# Substitutions in a minibinder against a nucleotidyltransferase family protein

The target was a nucleotidyltransferase family protein from Sphaerotilaceae.

Target sequence: MSPEPLTPENLRPGLVETAEEVRQLLRQGLLLAASQGGRDLCWLDTDFAAWPLSDPELLDALHRWALPHRRLRLLAALDYEAVRRVHPRFVQWRQVHDHVVQARAFEPADLGDRSTPVPQGLVLAPGLLTLKLWTPARASLALRDAREEAMAREWFDAIEQRSADSFASSTLGL

Starting minibinder: SKKILTKEEMKEIIDKAIKVVAEARGEDVEEYRKKLSKFNDQTQALILLNGFIAYGIKYDKDVKLLLENIN

All structures and effects on binding described here were computed, not measured.

## A24->S + G26->E + I53->L

The first variant combined three substitutions in the starting design, the initial incumbent. Binder A24, in helix 1, made a backbone hydrogen bond to target R85, which loop residue G26 also grazed. Binder I53, in helix 3, rested on target A50.

Basically, the trio pushed predicted binding sharply downward. The variant could not be placed reliably on the target, and no single substitution could be blamed. The starting design stayed.

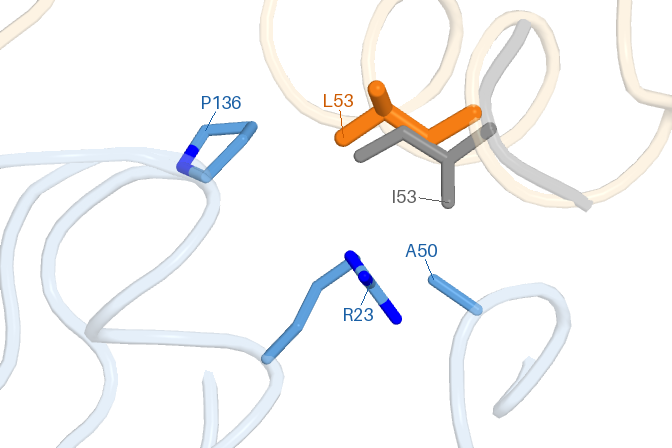
I53->L, overlaid on the earlier pose, with the old side chain in gray, the new one in orange and target R23, A50 and P136 in blue. Each close-up shows one of several predicted models, with close polar atoms joined by dashes; the discussion ignores those that don't recur across predictions.

## F39->Y

Binder F39, in the loop after helix 2, nestled against target A77, L78 and P108. Where F39->Y was made, predicted affinity fell steeply, and the variant was dropped.

No convincing complex emerged. Tyrosine adds only a hydroxyl, so this nonpolar patch may have lacked either the room or a hydrogen-bonding partner for it.

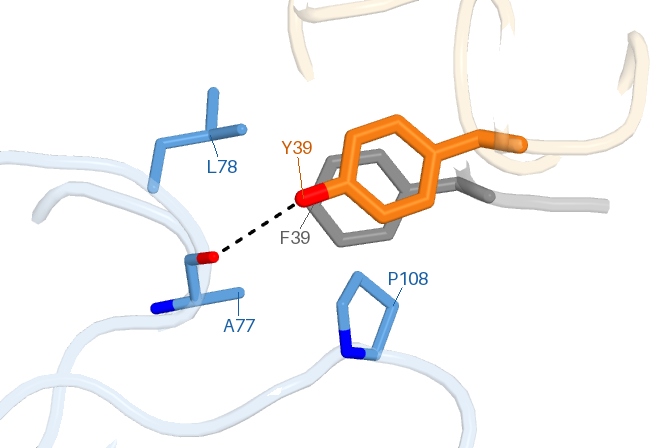
F39->Y beside target A77, L78 and P108.

## K35->V

In helix 2, binder K35 lay against target L78 and formed a salt bridge with D79. With K35->V on the binder, modeled affinity decreased greatly relative to the incumbent, which was kept.

The binding position became uncertain. Valine is short, uncharged and less comfortable in a helix, so it probably could replace neither lysine's reach nor its pairing with aspartate.

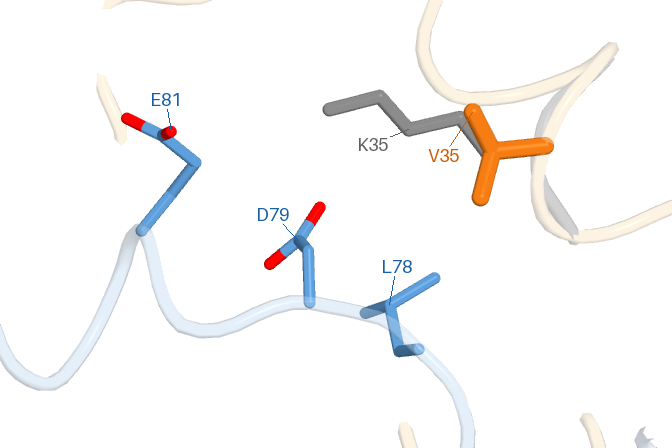
K35->V, overlaid on the earlier pose, with target L78, D79 and E81.

## G26->Y + Y32->L + N50->Y

Binder G26 brushed target R85, binder Y32 in helix 2 had no consistent target contact, and binder N50 in helix 3 sat against target A50. Modeling suggested that, upon these substitutions, the binder lost much of its affinity.

The variant had no dependable bound arrangement and was discarded. Either new tyrosine might have crowded the interface, or losing Y32 might have unsettled the fold, but these effects could not be separated.

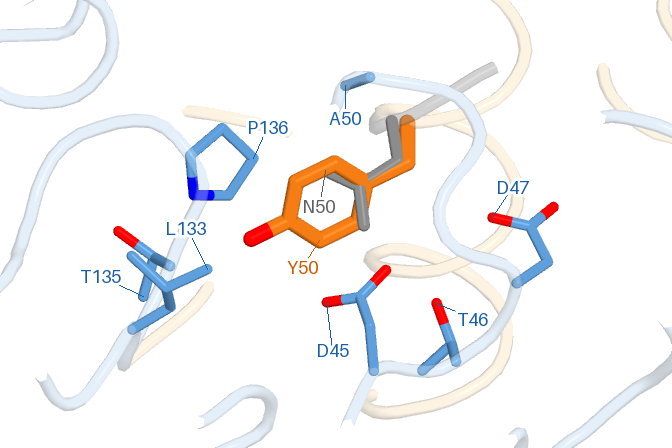
N50->Y among target D45, T46, D47, A50, L133, T135 and P136.

## L67->Q

Binder L67, in helix 4, leaned on target P136 and A137. Predicted binding after L67->Q was stronger, and this variant became the incumbent.

Q67 made no lasting contact with the target, so the contacts did not explain the gain.

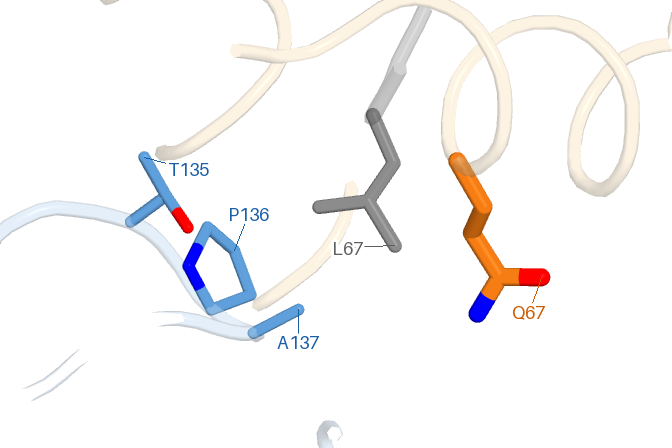
L67->Q near target T135, P136 and A137.

## I70->M

In the new incumbent, I70 in the binder's tail only skimmed target T135 and P136. Basically, I70->M left predicted binding about where it was, and isoleucine stayed.

M70 grazed target P136, while elsewhere binder R25 gained contact with target E81. Exchanging one nonpolar side chain for another probably mattered little at so light a contact.

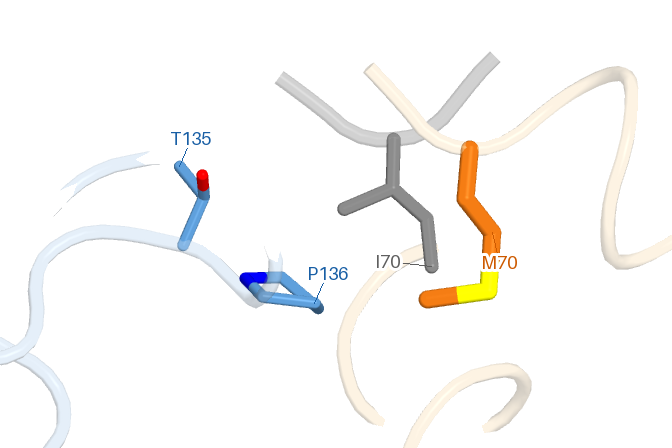
I70->M beside target T135 and P136.

## I47->L

Binder I47, in helix 3, pressed against target T46. Where I47->L was made, computed affinity plunged, and the incumbent stood.

The variant had no trustworthy placement. Leucine matches isoleucine in size but branches farther from the backbone, which suggested that shape mattered here as well as hydrophobicity.

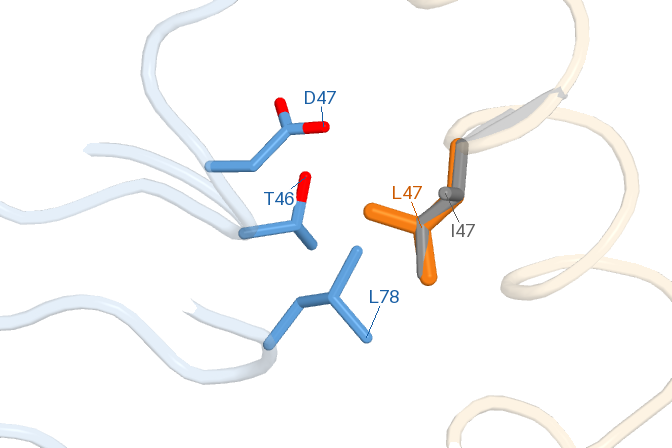
I47->L, overlaid on the earlier pose, with target T46, D47 and L78.

## K38->P

The incumbent's K38, in helix 2, formed a salt bridge with target E107 and touched P108. With K38->P on the binder, expected affinity dropped far below that of the incumbent, so lysine remained.

No clear binding mode was found. Proline removes both the charge and the backbone amide hydrogen, and it may have distorted the helix just before binder F39.

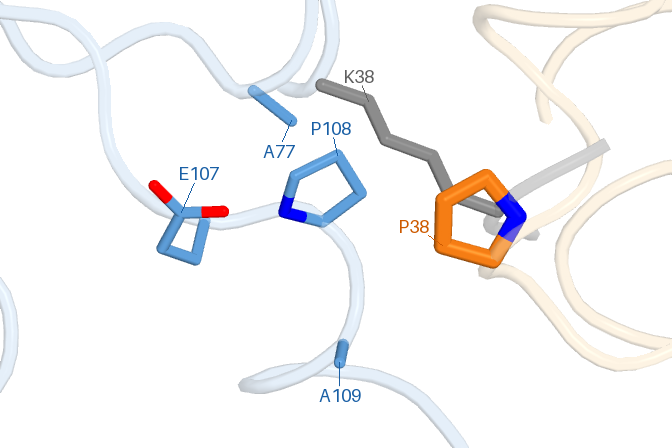
K38->P near target A77, E107, P108 and A109.

## N50->H

This time binder N50, which lay against target A50, was changed alone. Modeling suggested that, upon N50->H, the binder lost a great deal of affinity, and the substitution was rejected.

The complex could not be modeled with confidence. Histidine is also polar, but its ring may have fitted poorly against this target loop.

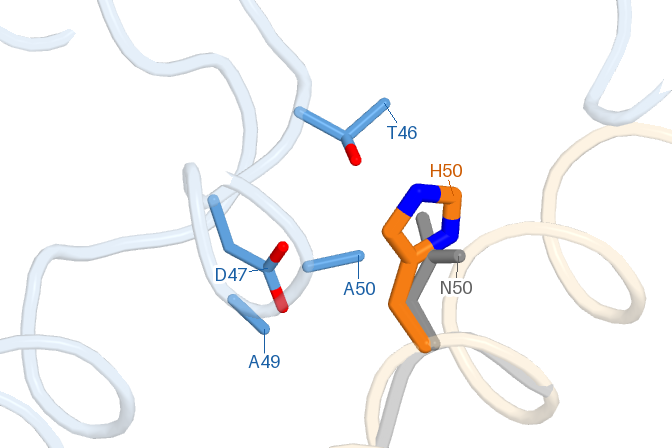
N50->H, overlaid on the earlier pose, with target T46, D47, A49 and A50.

## L46->Y

Binder L46, in helix 3, contacted target Q120 and P136. Predicted binding after L46->Y was much stronger, making this variant the incumbent.

Y46 kept those contacts, extended to target D45, T46 and T135, and hydrogen-bonded to D45. Binder T43 now met target Q120 and hydrogen-bonded to it, while a backbone hydrogen bond to target R85 was lost at binder A24 and gained at R25. The ring probably filled space that leucine had left open while delivering its hydroxyl to a carboxylate, a good acceptor.

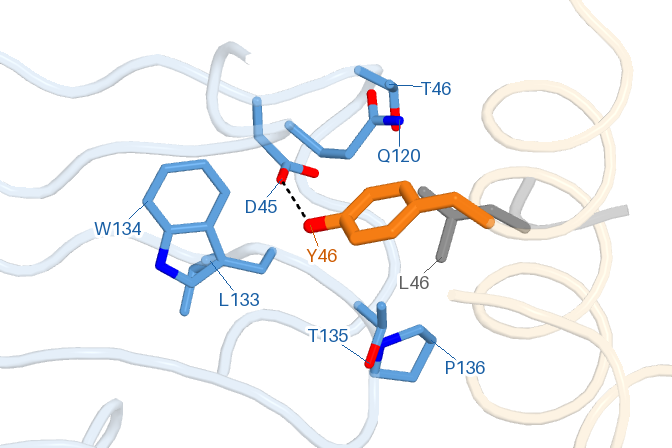
L46->Y among target D45, T46, Q120, L133, W134, T135 and P136.

## G51->S + I53->V + Q67->L

In the incumbent, binder G51 and I53 in helix 3 and Q67 in helix 4 all lacked persistent target contacts. Basically, changing them together pushed predicted binding upward, and all three substitutions were carried forward.

S51 brushed target D47, V53 settled on target A50, and the restored L67 again met target P136 and A137. Binder A24 regained its backbone hydrogen bond to target R85, and binder I70 closed in on target P136. The added packing may have helped, but no substitution could be credited alone, particularly since glutamine had earlier beaten leucine at position 67.

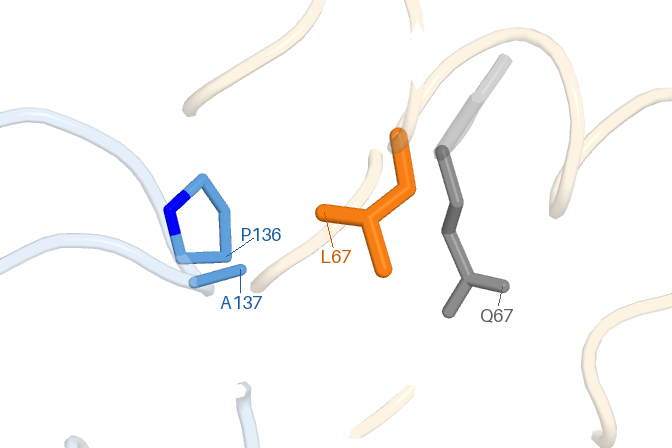
Q67->L beside target P136 and A137.

## I70->Y

Binder I70 now rested on target T135 and P136. Where I70->Y was made, modeled affinity declined, so isoleucine was retained.

Y70 only grazed target T135, and binder I47 lost its contact with target L78. There were gains too: binder F39 reached target L111, binder N40 hydrogen-bonded to the backbone of target G112, and binder N71 hydrogen-bonded to target T135. These apparently did not compensate for a rigid ring fitting less well than an aliphatic chain.

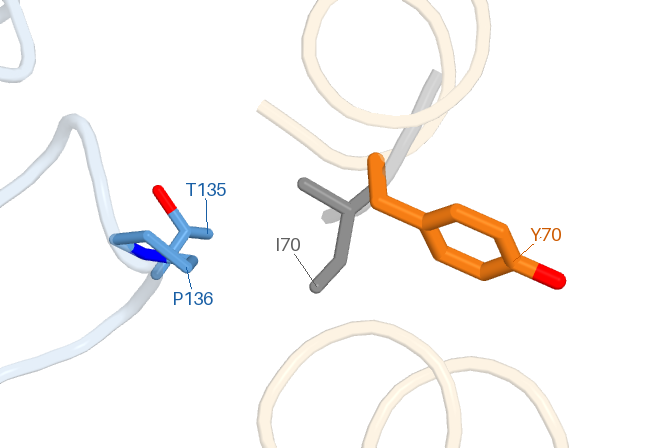
I70->Y beside target T135 and P136.

## N50->V

Binder N50 still sat against target A50. With N50->V on the binder, predicted affinity decreased sharply, and the incumbent held.

The variant found no well-defined position on the target. Valine is small, so bulk alone could not account for the losses at position 50. Asparagine's particular combination of shape and polarity may have been needed, although its contacts did not reveal why.

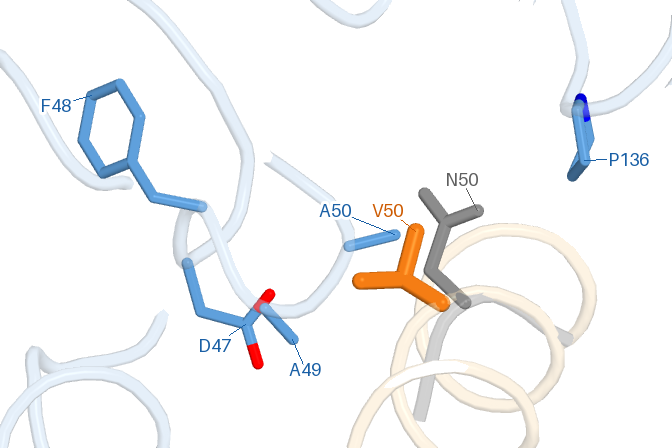
N50->V, overlaid on the earlier pose, with target D47, F48, A49, A50 and P136.

## I47->V

The incumbent's I47 touched both T46 and L78 of the target. Modeling suggested that, upon I47->V, the binder roughly retained its affinity, and the incumbent was left unchanged.

V47 kept the contact with target T46 but no longer reached L78. Valine shares isoleucine's branching at the beta carbon, which may explain why it was tolerated when leucine, in an earlier incumbent, was not.

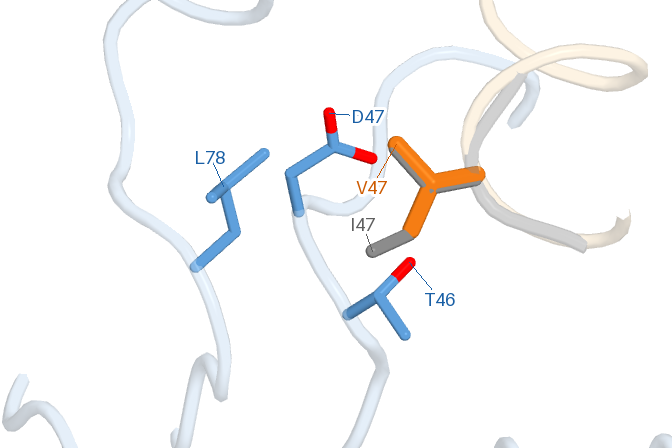
I47->V near target T46, D47 and L78.

## A54->F

Binder A54, in helix 3, was tucked against target A49. Predicted binding after A54->F was far weaker, and alanine stayed.

F54 touched target A49 and V86, but binder Y55 lost target V86, binder V53 lost target A50, and the backbone hydrogen bond between binder A24 and target R85 disappeared. The large ring seemed to act as a wedge, gaining contact at its neighbors' expense.

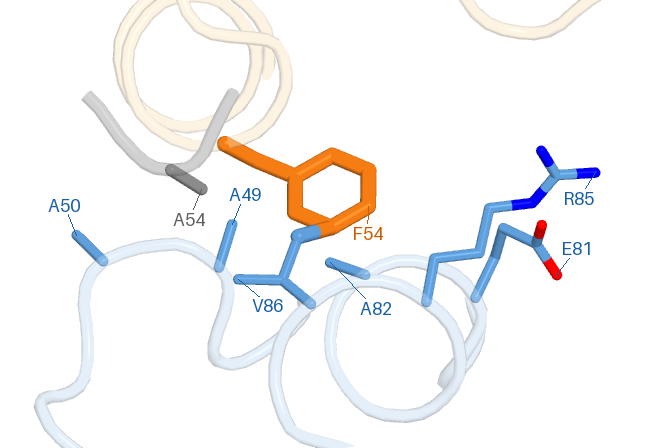
A54->F among target A49, A50, E81, A82, R85 and V86.

## Y46->W

Binder Y46 hydrogen-bonded to target D45 and lay against D45, T46, Q120, T135 and P136. Basically, Y46->W pushed computed binding steeply downward, and tyrosine was kept.

W46 picked up target L133 and W134 but lost D45 and T46, including the hydrogen bond. Binder I47 also parted from target L78, and binder L49 from target P136. Tyrosine's advantage over both leucine and tryptophan therefore probably came from its fit and its hydroxyl more than from sheer size.

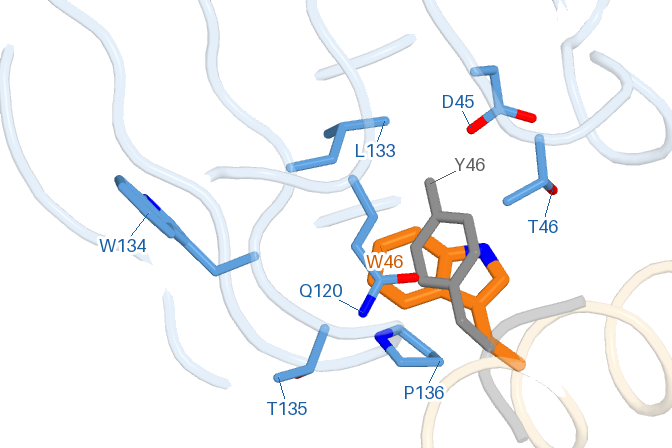
Y46->W among target D45, T46, Q120, L133, W134, T135 and P136.

## The final design and what this target wanted

The best design carried L46->Y + G51->S + I53->V, with position 67 back at its original leucine. It was predicted to bind far better than the start, with a confidently modeled interface.

Final sequence: SKKILTKEEMKEIIDKAIKVVAEARGEDVEEYRKKLSKFNDQTQAYILLNSFVAYGIKYDKDVKLLLENIN

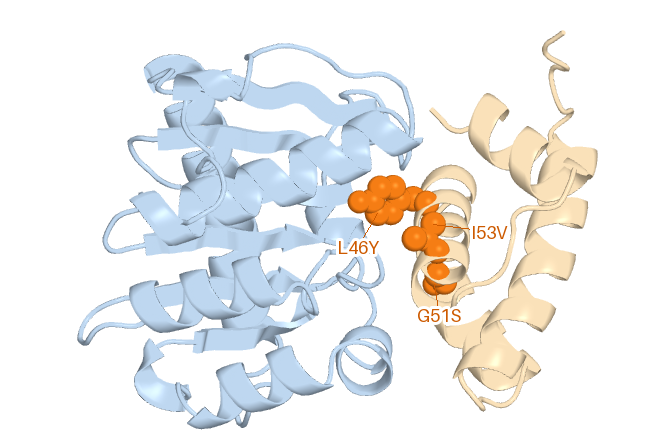
The final complex, with the target in pale blue, the binder in pale orange and side chains that differ from the start as orange spheres.

The predictions favored an interface centered on binder helix 3. The clearest gain came from tyrosine at 46, which hydrogen-bonded to target D45 and packed against Q120, T135 and P136. Along the same helix, they favored a beta-branched isoleucine or valine at 47 against target T46, asparagine at 50 against target A50, and a small residue at 54 against target A49. Binder S51 and V53 were supported only as part of a combination.

Outside that helix, the predictions favored lysine at binder position 35 beside target D79, lysine over proline at 38, and phenylalanine at 39 on target A77, L78 and P108. Binder A24 and R25 held target R85 through backbone hydrogen bonds, and R25 paired with target D79, though neither was changed alone. Position 70 suited an aliphatic side chain, while the preference at 67 remained unsettled.

The single substitutions to avoid, by these predictions, were valine at 35, proline at 38, tyrosine at 39 or 70, tryptophan at 46, leucine at 47, histidine or valine at 50, and phenylalanine at 54. A new aromatic ring paid off only where it found a polar partner and preserved the packing around it.